Designing a nanobody against a bacterial KTSC domain

The chemical problem at this site was to cover a mixed surface. On one largely helical patch of a bacterial KTSC domain-containing protein, charged and polar side chains stood beside a glycine, alanines and two adjacent cysteines. A binder had to fit the small residues closely while accommodating polar neighbors that would otherwise face water.

Target sequence: MERYKNTGGNSGISFFETGTDYILVKFSDTARPYKYSYQKAGCCHVEKMKALARKGSGLNTYINQYVKDLYD

Starting nanobody (VHH) sequence: QVQLQESGGGLVQPGGSLRLSCAASGRTISNHNMSWFRQAPGKEREFVAVAAKGGGSKFYADSVQGRFTVSRDDAKNTVYLQMNSLKPEDTAVYYCAIEIRLPTGGYRLYWGQGTQVTVSS

Computed backbone of the complex, before any changes:
């Protein structure tokens, strides 16, 4: 997994991993990563999440606002 | 049933430009996110750009940000991809896709047949 930069300094996300149609997000306080897939969350959300993950800021906020329960 | 037909691909030199079109039939695109993907030889299909429904956000893969522009004309039921400053790495079959919400929840992408873009000196 790739380390999440957390440039905002207040994110609960440690790592992420991208695949063709998904992103895995590892939250700091959980044991397992969460998978957000095209089939569950939709392509638009998943691709926005990938970009936020690579940017290193805004991902946790985005998840909470738009995809909170849309993991596999 | 929805059908998507891409056009505008071809052979172009590095630094050149192409404009792809995707004409939809069987369904209006106005209420759907529309996207472009590409598949290079020996690679998995990858996301390029999305034009969100309702005049919403446009979004790009990092590798094309600043060089490609996605647009949509809902009145013509058509989506476009303007590709500038093309590189050999952009060589791929480009696919248009429509995202449709399933009645049972979740989403499905429906694909066009693709158009070949080749960037070669």
């Amino acid at each position: 997994m790739e380390r999440y930069k957390n440039t905002g300094g207040n994110s609960g996300i440690s790592f992420f991993e991208t695949g063709t149609d998904y992103i895995l997000v590892k939250f700091s306080d959980t044991a397992r990563p969460y998978k957000y897939s095209y089939q569950k969350a939709g392509c638009c959300h998943v691709e926005k999440m990938k970009a936020l993950a690579r940017k290193g800021s805004g991902l946790n906020t985005y998840i909470n606002q738009y995809v909170k329960d849309l993991y596999d | 049933q929805v059908q998507l037909q891409e056009s505008g691909g071809g052979l172009v030199q590095p630094g050149g430009s192409l404009r792809l079109s995707c004409a939809a039939s069987g369904r209006t695109i106005s209420n759907h996110n529309m996207s472009w993907f590409r598949q290079a030889p020996g690679k998995e299909r990858e996301f390029v750009a999305v034009a969100a429904k309702g005049g919403g956000s446009k979004f790009y893969a990092d590798s094309v940000q600043g060089r490609f522009t996605v647009s949509r004309d809902d009145a013509k039921n058509t989506v476009y991809l303007q590709m500038n400053s093309l590189k050999p790495e952009d060589t791929a079959v480009y696919y248009c896709a429509i995202e449709i919400r399933l009645p049972t929840g979740g989403y499905r992408l429906y694909w066009g047949q693709g158009t070949q873009v080749t960037v070669s000196s």

Numbering runs sequentially along each chain and follows no antibody scheme. All structures and binding effects described here were inferred by computation, and none was observed in an experiment.

At the start, the binder's CDR3 loop lay along target residues 38 to 43, and its CDR2 met the target's Cys44, Glu47, Lys48 and Ala51. From the framework, Phe37 and Phe47 packed around the target's Cys43, and Glu44 hydrogen-bonded to the target's Thr20. Each new design was built from, and compared with, the best one so far, called the working design.

The first design carried Glu99Val in CDR3. The glutamate had packed against the target's Gly42 and hydrogen-bonded to the backbone of Cys43. The predicted change in binding was a large decrease. No reliable bound arrangement emerged, perhaps because valine's short, nonpolar side chain could not replace that hydrogen bond.

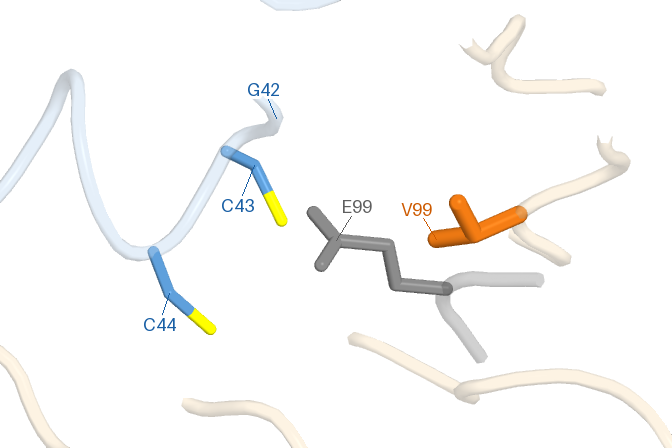
Glu99Val beside the target's Gly42, Cys43 and Cys44, with the old side chain in gray, the new one in orange and target residues in blue. Here and below, any dashes link polar atoms that lie close in one sampled model; the description keeps to bonds found in a majority of the models.

The next design combined Val50Trp and Phe59Ile in CDR2 with Gly106Tyr in CDR3. On the target, Val50 had touched Cys44, Phe59 had covered Glu47, Lys48 and Ala51, and Gly106 had only grazed Gln39 and Lys40. Once these substitutions were introduced, the modelled interaction stayed about the same. Trp50 and Ile59 both met the target's Cys44, and Tyr106 packed on Gln39 and Lys40. The added packing may have offset the loss of Phe59's contacts.

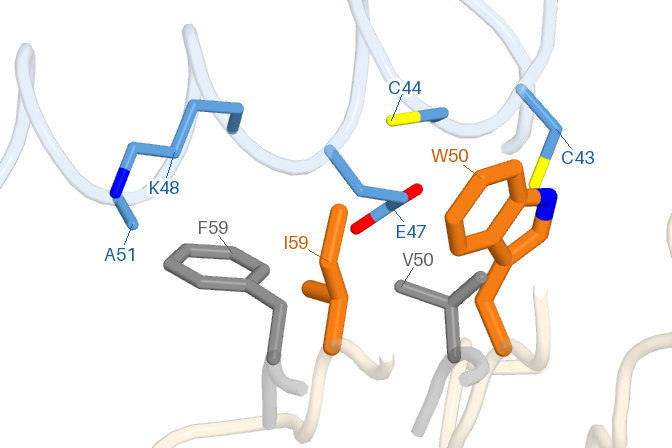
Phe59Ile and Val50Trp with the target's Cys43, Cys44, Glu47, Lys48 and Ala51.

Glu99Val then returned alongside Gly106Leu and Ser57Trp, the last replacing a CDR2 serine that had brushed the target's Lys48. Binding was expected to be on par with the working design's. Val99 hardly reached the target's Cys43, but Trp57 packed on Cys44 and Leu106 on Gln39 and Lys40. Together the two larger residues apparently compensated for the missing glutamate.

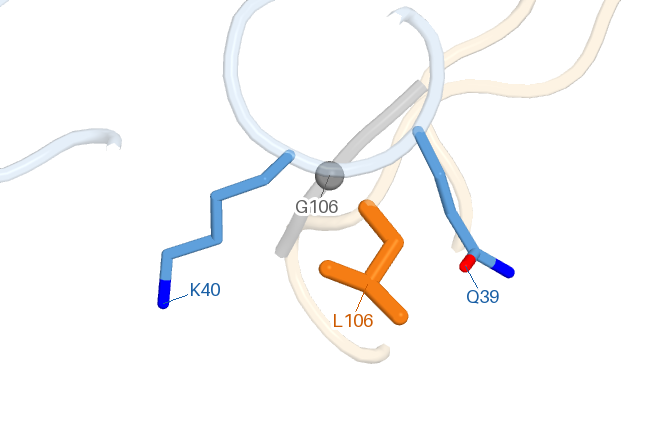
Gly106Leu with the target's Gln39 and Lys40.

Another design joined Ser57Arg, Glu99Lys and Tyr107Asn. Tyr107, in CDR3, had made a backbone-to-backbone hydrogen bond with the target's Gln39 and packed on Ala41 and Gly42. Predicted binding fell sharply, and the complex could not be modelled with confidence. Two new positive side chains may have been unwelcome near the target's lysines, although no one substitution could be blamed.

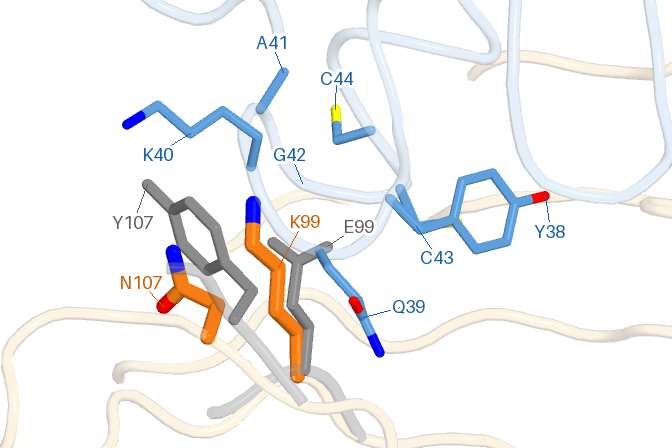
Tyr107Asn and Glu99Lys, laid onto the earlier design's pose, with target residues Tyr38 through Cys44.

Gly106Asp altered only the glycine that skimmed the target's Gln39 and Lys40. With it, the modelled interaction strengthened greatly. Asp106 packed against both residues, hydrogen-bonded to Gln39 and formed a salt bridge with Lys40, while the binder's Tyr107 also settled against Gln39. A carboxylate probably suited this spot because both the amide and the lysine could donate hydrogen bonds to it. This became the working design.

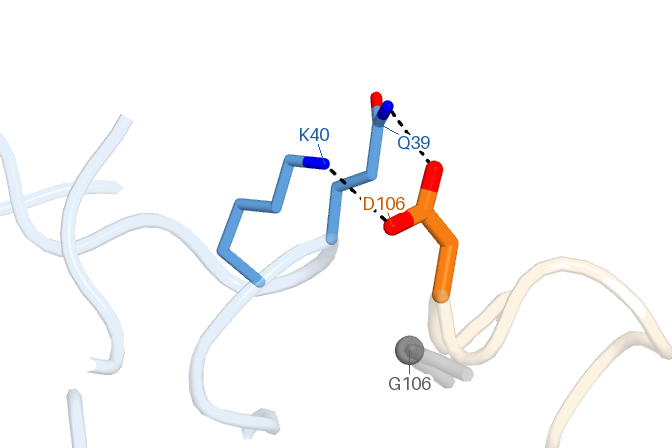
Gly106Asp with the target's Gln39 and Lys40.

Leu109Asp replaced a CDR3 leucine that rested on the target's Tyr38. This variant was expected to bind far more weakly, and it had no dependable pose. A charge pressed against an aromatic ring would probably lose its water without gaining a partner.

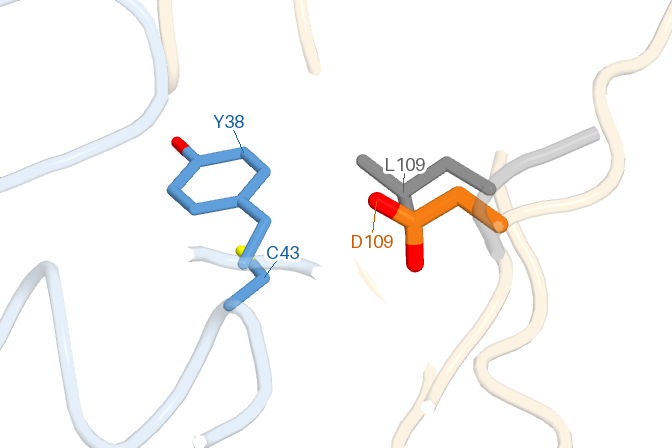
Leu109Asp with the target's Tyr38 and Cys43.

Tyr107Met removed the ring that now lay on the target's Gln39, Ala41 and Gly42. The computed effect was a large loss of binding. Met107 kept the backbone bond but packed only on Gly42, and the binder's Asp106 stopped packing on the target's Lys40. A new salt bridge from the binder's Asp62 to the target's Arg54 did not make up the difference. In this setting, the ring may have helped seat the loop.

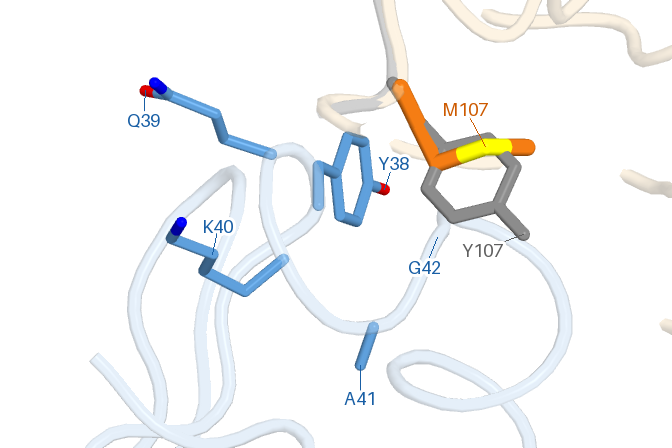
Tyr107Met with target residues Tyr38 through Gly42.

Asp106Gln exchanged the carboxylate that engaged the target's Gln39 and Lys40 for a longer, neutral amide. Once it was introduced, the predicted interaction weakened. Gln106 still packed on Gln39, but the hydrogen bond and salt bridge were gone, suggesting that polarity alone was insufficient.

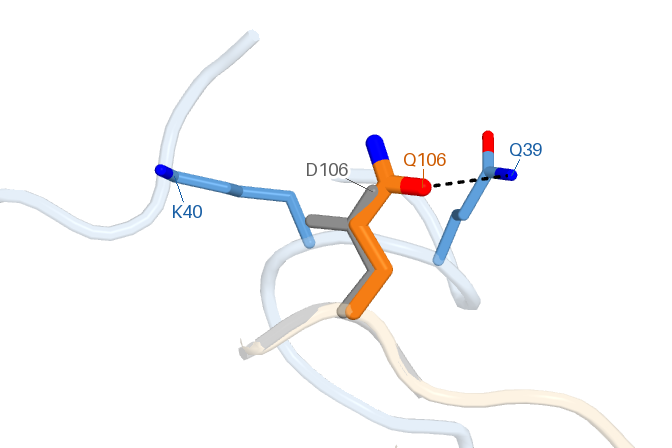
Asp106Gln with the target's Gln39 and Lys40.

Val50Phe, Glu99Met and Tyr107Met together changed the residues facing the target's Cys44, the Cys43 backbone and the stretch from Gln39 to Gly42. Binding was expected to be much weaker than the working design's. Phe50 reached the target's Cys44 and Lys48, and Met99 packed on Gly42 and Cys43 without a hydrogen bond. Met107 again lost most of the tyrosine's packing, and that substitution alone had already caused a large predicted drop.

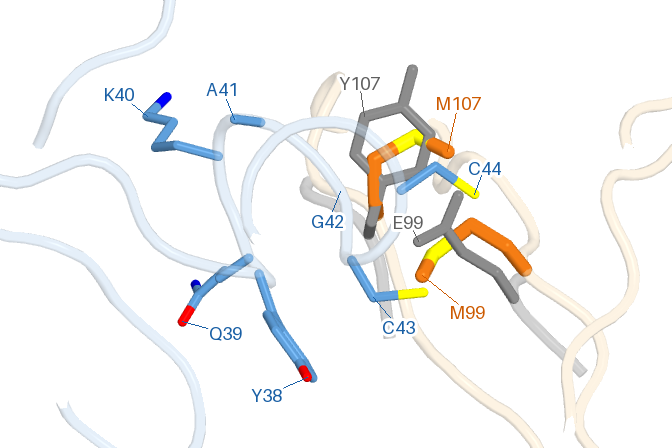
Tyr107Met and Glu99Met with target residues Tyr38 through Cys44.

Tyr107His put a smaller, more polar ring in place of the one covering the target's Gln39, Ala41 and Gly42. The predicted change was a steep decrease in binding. His107 retained the backbone bond and the packing on Gln39 and Gly42, losing only Ala41. So modest a difference in contacts did not fully explain the result.

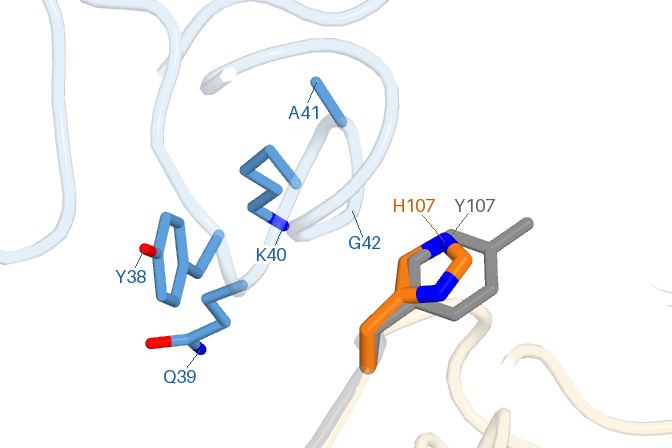
Tyr107His with target residues Tyr38 through Gly42.

Glu99Leu replaced the hydrogen-bond partner of the target's Cys43 backbone with a hydrocarbon of similar size. The modelled interaction became far weaker, with no trustworthy pose. As with the lone valine substitution, the likely cost was a backbone group left unpartnered with nothing added in compensation.

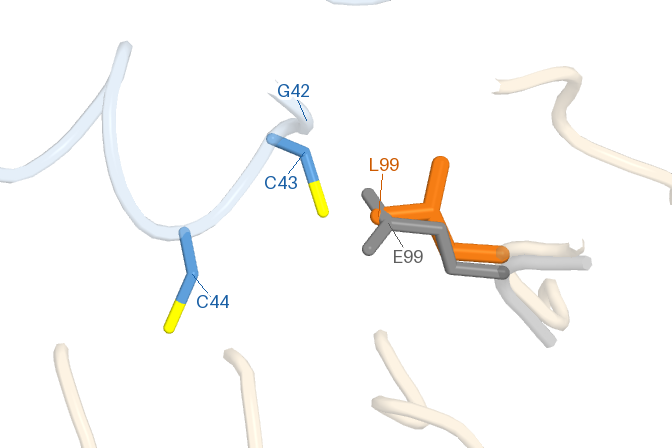
Glu99Leu with the target's Gly42, Cys43 and Cys44.

Asn33His, Glu99Arg and Asp106Asn came next. Asn33, in CDR1, had lightly touched the target's Cys44, while the two acids had bonded to the Cys43 backbone and to Gln39 and Lys40. Much weaker binding was expected, and the binder's placement was uncertain. Losing both carboxylates was a plausible cause, though the individual effects could not be separated.

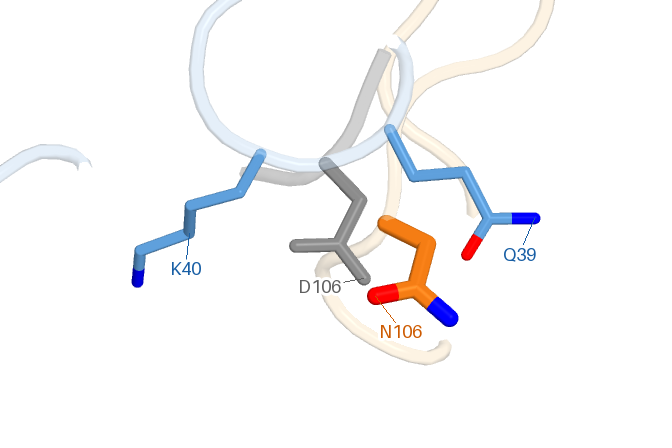
Asp106Asn with the target's Gln39 and Lys40.

Asp106His offered an imidazole to the target's Gln39 and Lys40 in place of the acid. Predicted binding decreased. Like glutamine, histidine kept only the packing on Gln39, which supported the inference that the negative charge mattered.

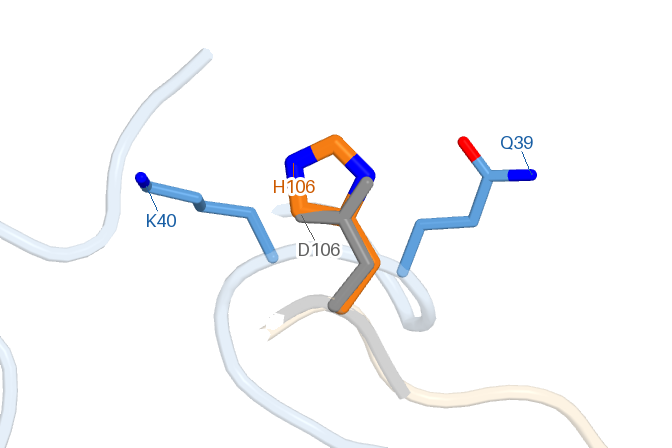
Asp106His with the target's Gln39 and Lys40.

Ser35Pro changed a CDR1 serine that had no consistent contact with the target. With proline in place, the modelled interaction strengthened. Pro35 packed on the target's Cys43, which the binder's Phe37 and Phe47 ceased to touch, and the binder's Asn33 closed onto Cys44. The compact, nonpolar ring probably fitted the cysteine well and may also have stiffened the backbone. Pro35 joined Asp106 in the working design.

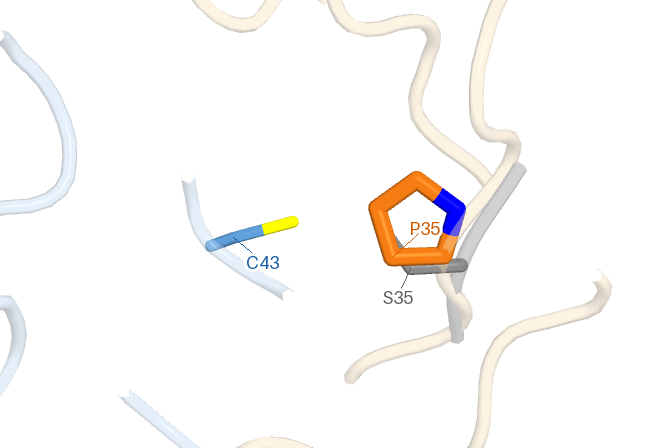
Ser35Pro with the target's Cys43.

Ala52Tyr, Tyr107Ala and Leu109Val were then combined. Ala52, in CDR2, had made no lasting contact, Tyr107 had by now covered target residues Gln39 through Gly42, and Leu109 had rested on Tyr38. This variant was expected to bind more strongly than the working design. Ala107 kept only its backbone bond, Val109 moved onto the target's Cys43, and Tyr52 grazed Cys44 and Lys48. The binder's Pro35 shifted to Cys44, and its Glu99 gained packing on Cys43. The interface may have reseated around the smaller CDR3 side chains, making the ring at 107 dispensable. No single substitution could be credited, and all three were carried forward.

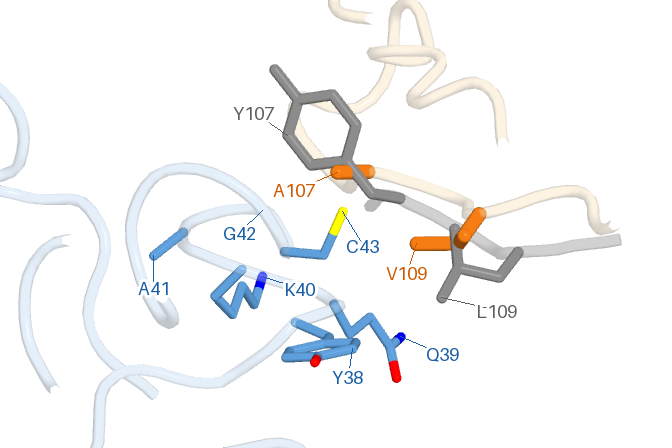
Tyr107Ala and Leu109Val with target residues Tyr38 through Cys43.

Phe59Leu, Gly105Gln and Val109Leu followed. On the target, Phe59 had packed on Lys48 and Ala51, Gly105 of CDR3 had brushed Lys40, and Val109 had touched Cys43. The predicted change in binding was negligible. Leu59 met the target's Glu47 and Lys48, Gln105 skimmed Lys40 and Leu70, and Leu109 reached Tyr38 as well as Cys43. The binder's Tyr52 gained a hydrogen bond to the Cys44 backbone, while its Glu99 lost packing on Cys43. These exchanges seemed to balance, and the working design was retained.

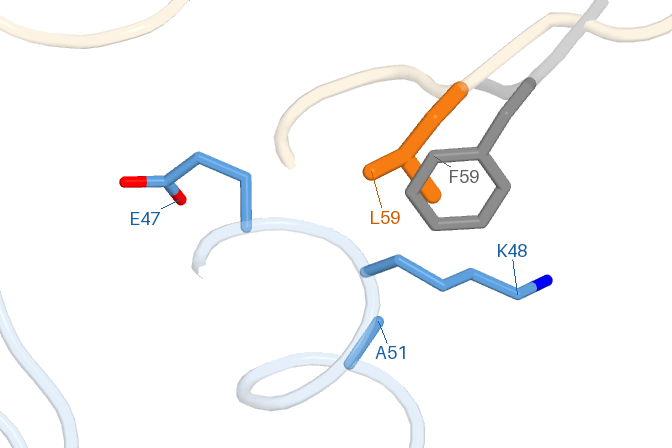
Phe59Leu with the target's Glu47, Lys48 and Ala51.

Arg108Ala shortened a CDR3 side chain with no persistent target contact. The modelled interaction remained essentially unaltered. Alanine made no steady contact either, so this side chain probably contributed little, and the substitution was not kept.

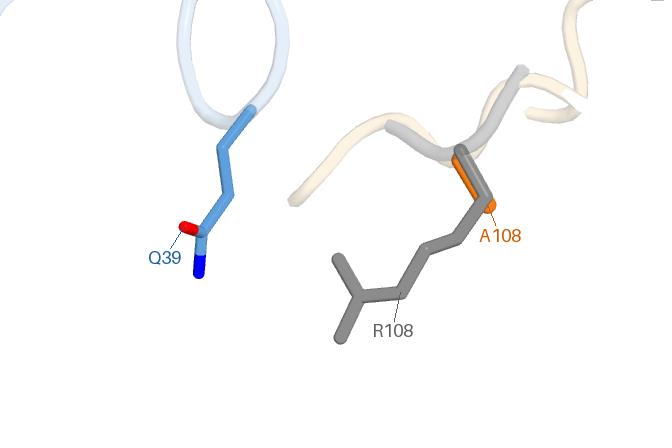
Arg108Ala near the target's Gln39.

Pro35Thr, Tyr52Lys and Arg101Ala were tried together. Pro35 had packed on the target's Cys44, Tyr52 had grazed Cys44 and Lys48, and Arg101 in CDR3 had hydrogen-bonded to the backbone of Lys40 and Ala41. Binding was expected to be far weaker, and no convincing complex was obtained. Lost backbone bonds, lost proline packing or a new lysine near the target's Lys48 could each have contributed.

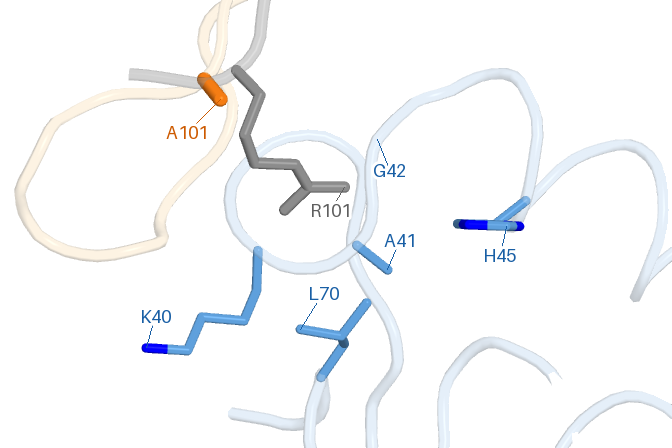
Arg101Ala with the target's Lys40, Ala41, Gly42, His45 and Leu70.

Asn33Phe enlarged a CDR1 residue that now packed on the target's Cys44. Predicted binding decreased. Phe33 still touched that cysteine, but the binder's Val50 and Glu99 lost their packing on it, and Glu99 also lost a hydrogen bond to its backbone. Despite small packing gains elsewhere, the ring seemed to crowd out more useful neighbors.

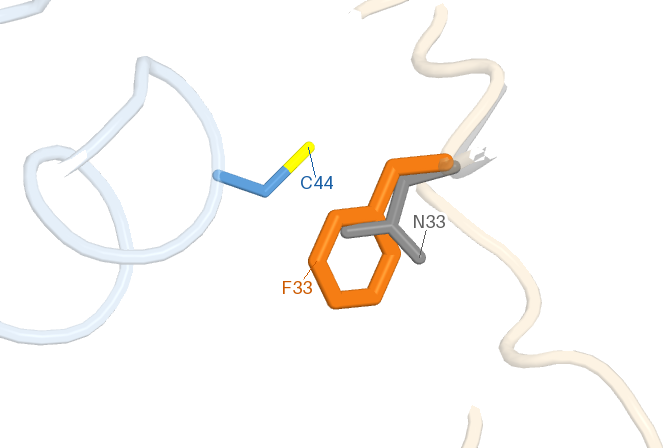
Asn33Phe with the target's Cys44.

The best design overall carried Ser35Pro, Ala52Tyr, Gly106Asp, Tyr107Ala and Leu109Val. It was predicted to bind far better than the starting nanobody, through a confidently modelled interface.

Its sequence: QVQLQESGGGLVQPGGSLRLSCAASGRTISNHNMPWFRQAPGKEREFVAVAYKGGGSKFYADSVQGRFTVSRDDAKNTVYLQMNSLKPEDTAVYYCAIEIRLPTGDARVYWGQGTQVTVSS

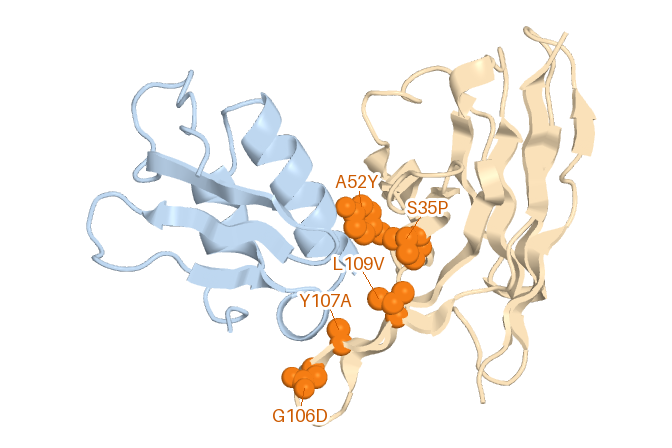
The whole final complex, with the target in pale blue, the binder in pale orange and side chains that differ from the start as orange spheres.

The predictions favored a binder that met the target's polar groups with specific partners. Aspartate at binder position 106, facing the target's Gln39 and Lys40, was the clearest gain, and neutral replacements fell short. The target's backbone from Gln39 to Cys44 was engaged by the binder's main chain at 107, by Arg101 and by Glu99. Replacing that glutamate was tolerated only once, when bulky residues were added elsewhere, while Arg101 was never tested alone.

Around the target's two cysteines, the predictions favored compact residues at binder positions 33 and 35, namely asparagine and proline, and a nonpolar valine or leucine at 109. The binder's Phe37, Phe47, Val50 and Phe59 supplied the surrounding packing. Position 107 depended on context, since methionine and histidine were poor substitutes for tyrosine, yet alanine served when Pro35, Tyr52 and Val109 were present. The changes to avoid, by these predictions, were an acid at 109, a bulky ring at 33, and uncompensated loss of the carboxylate at 99 or 106.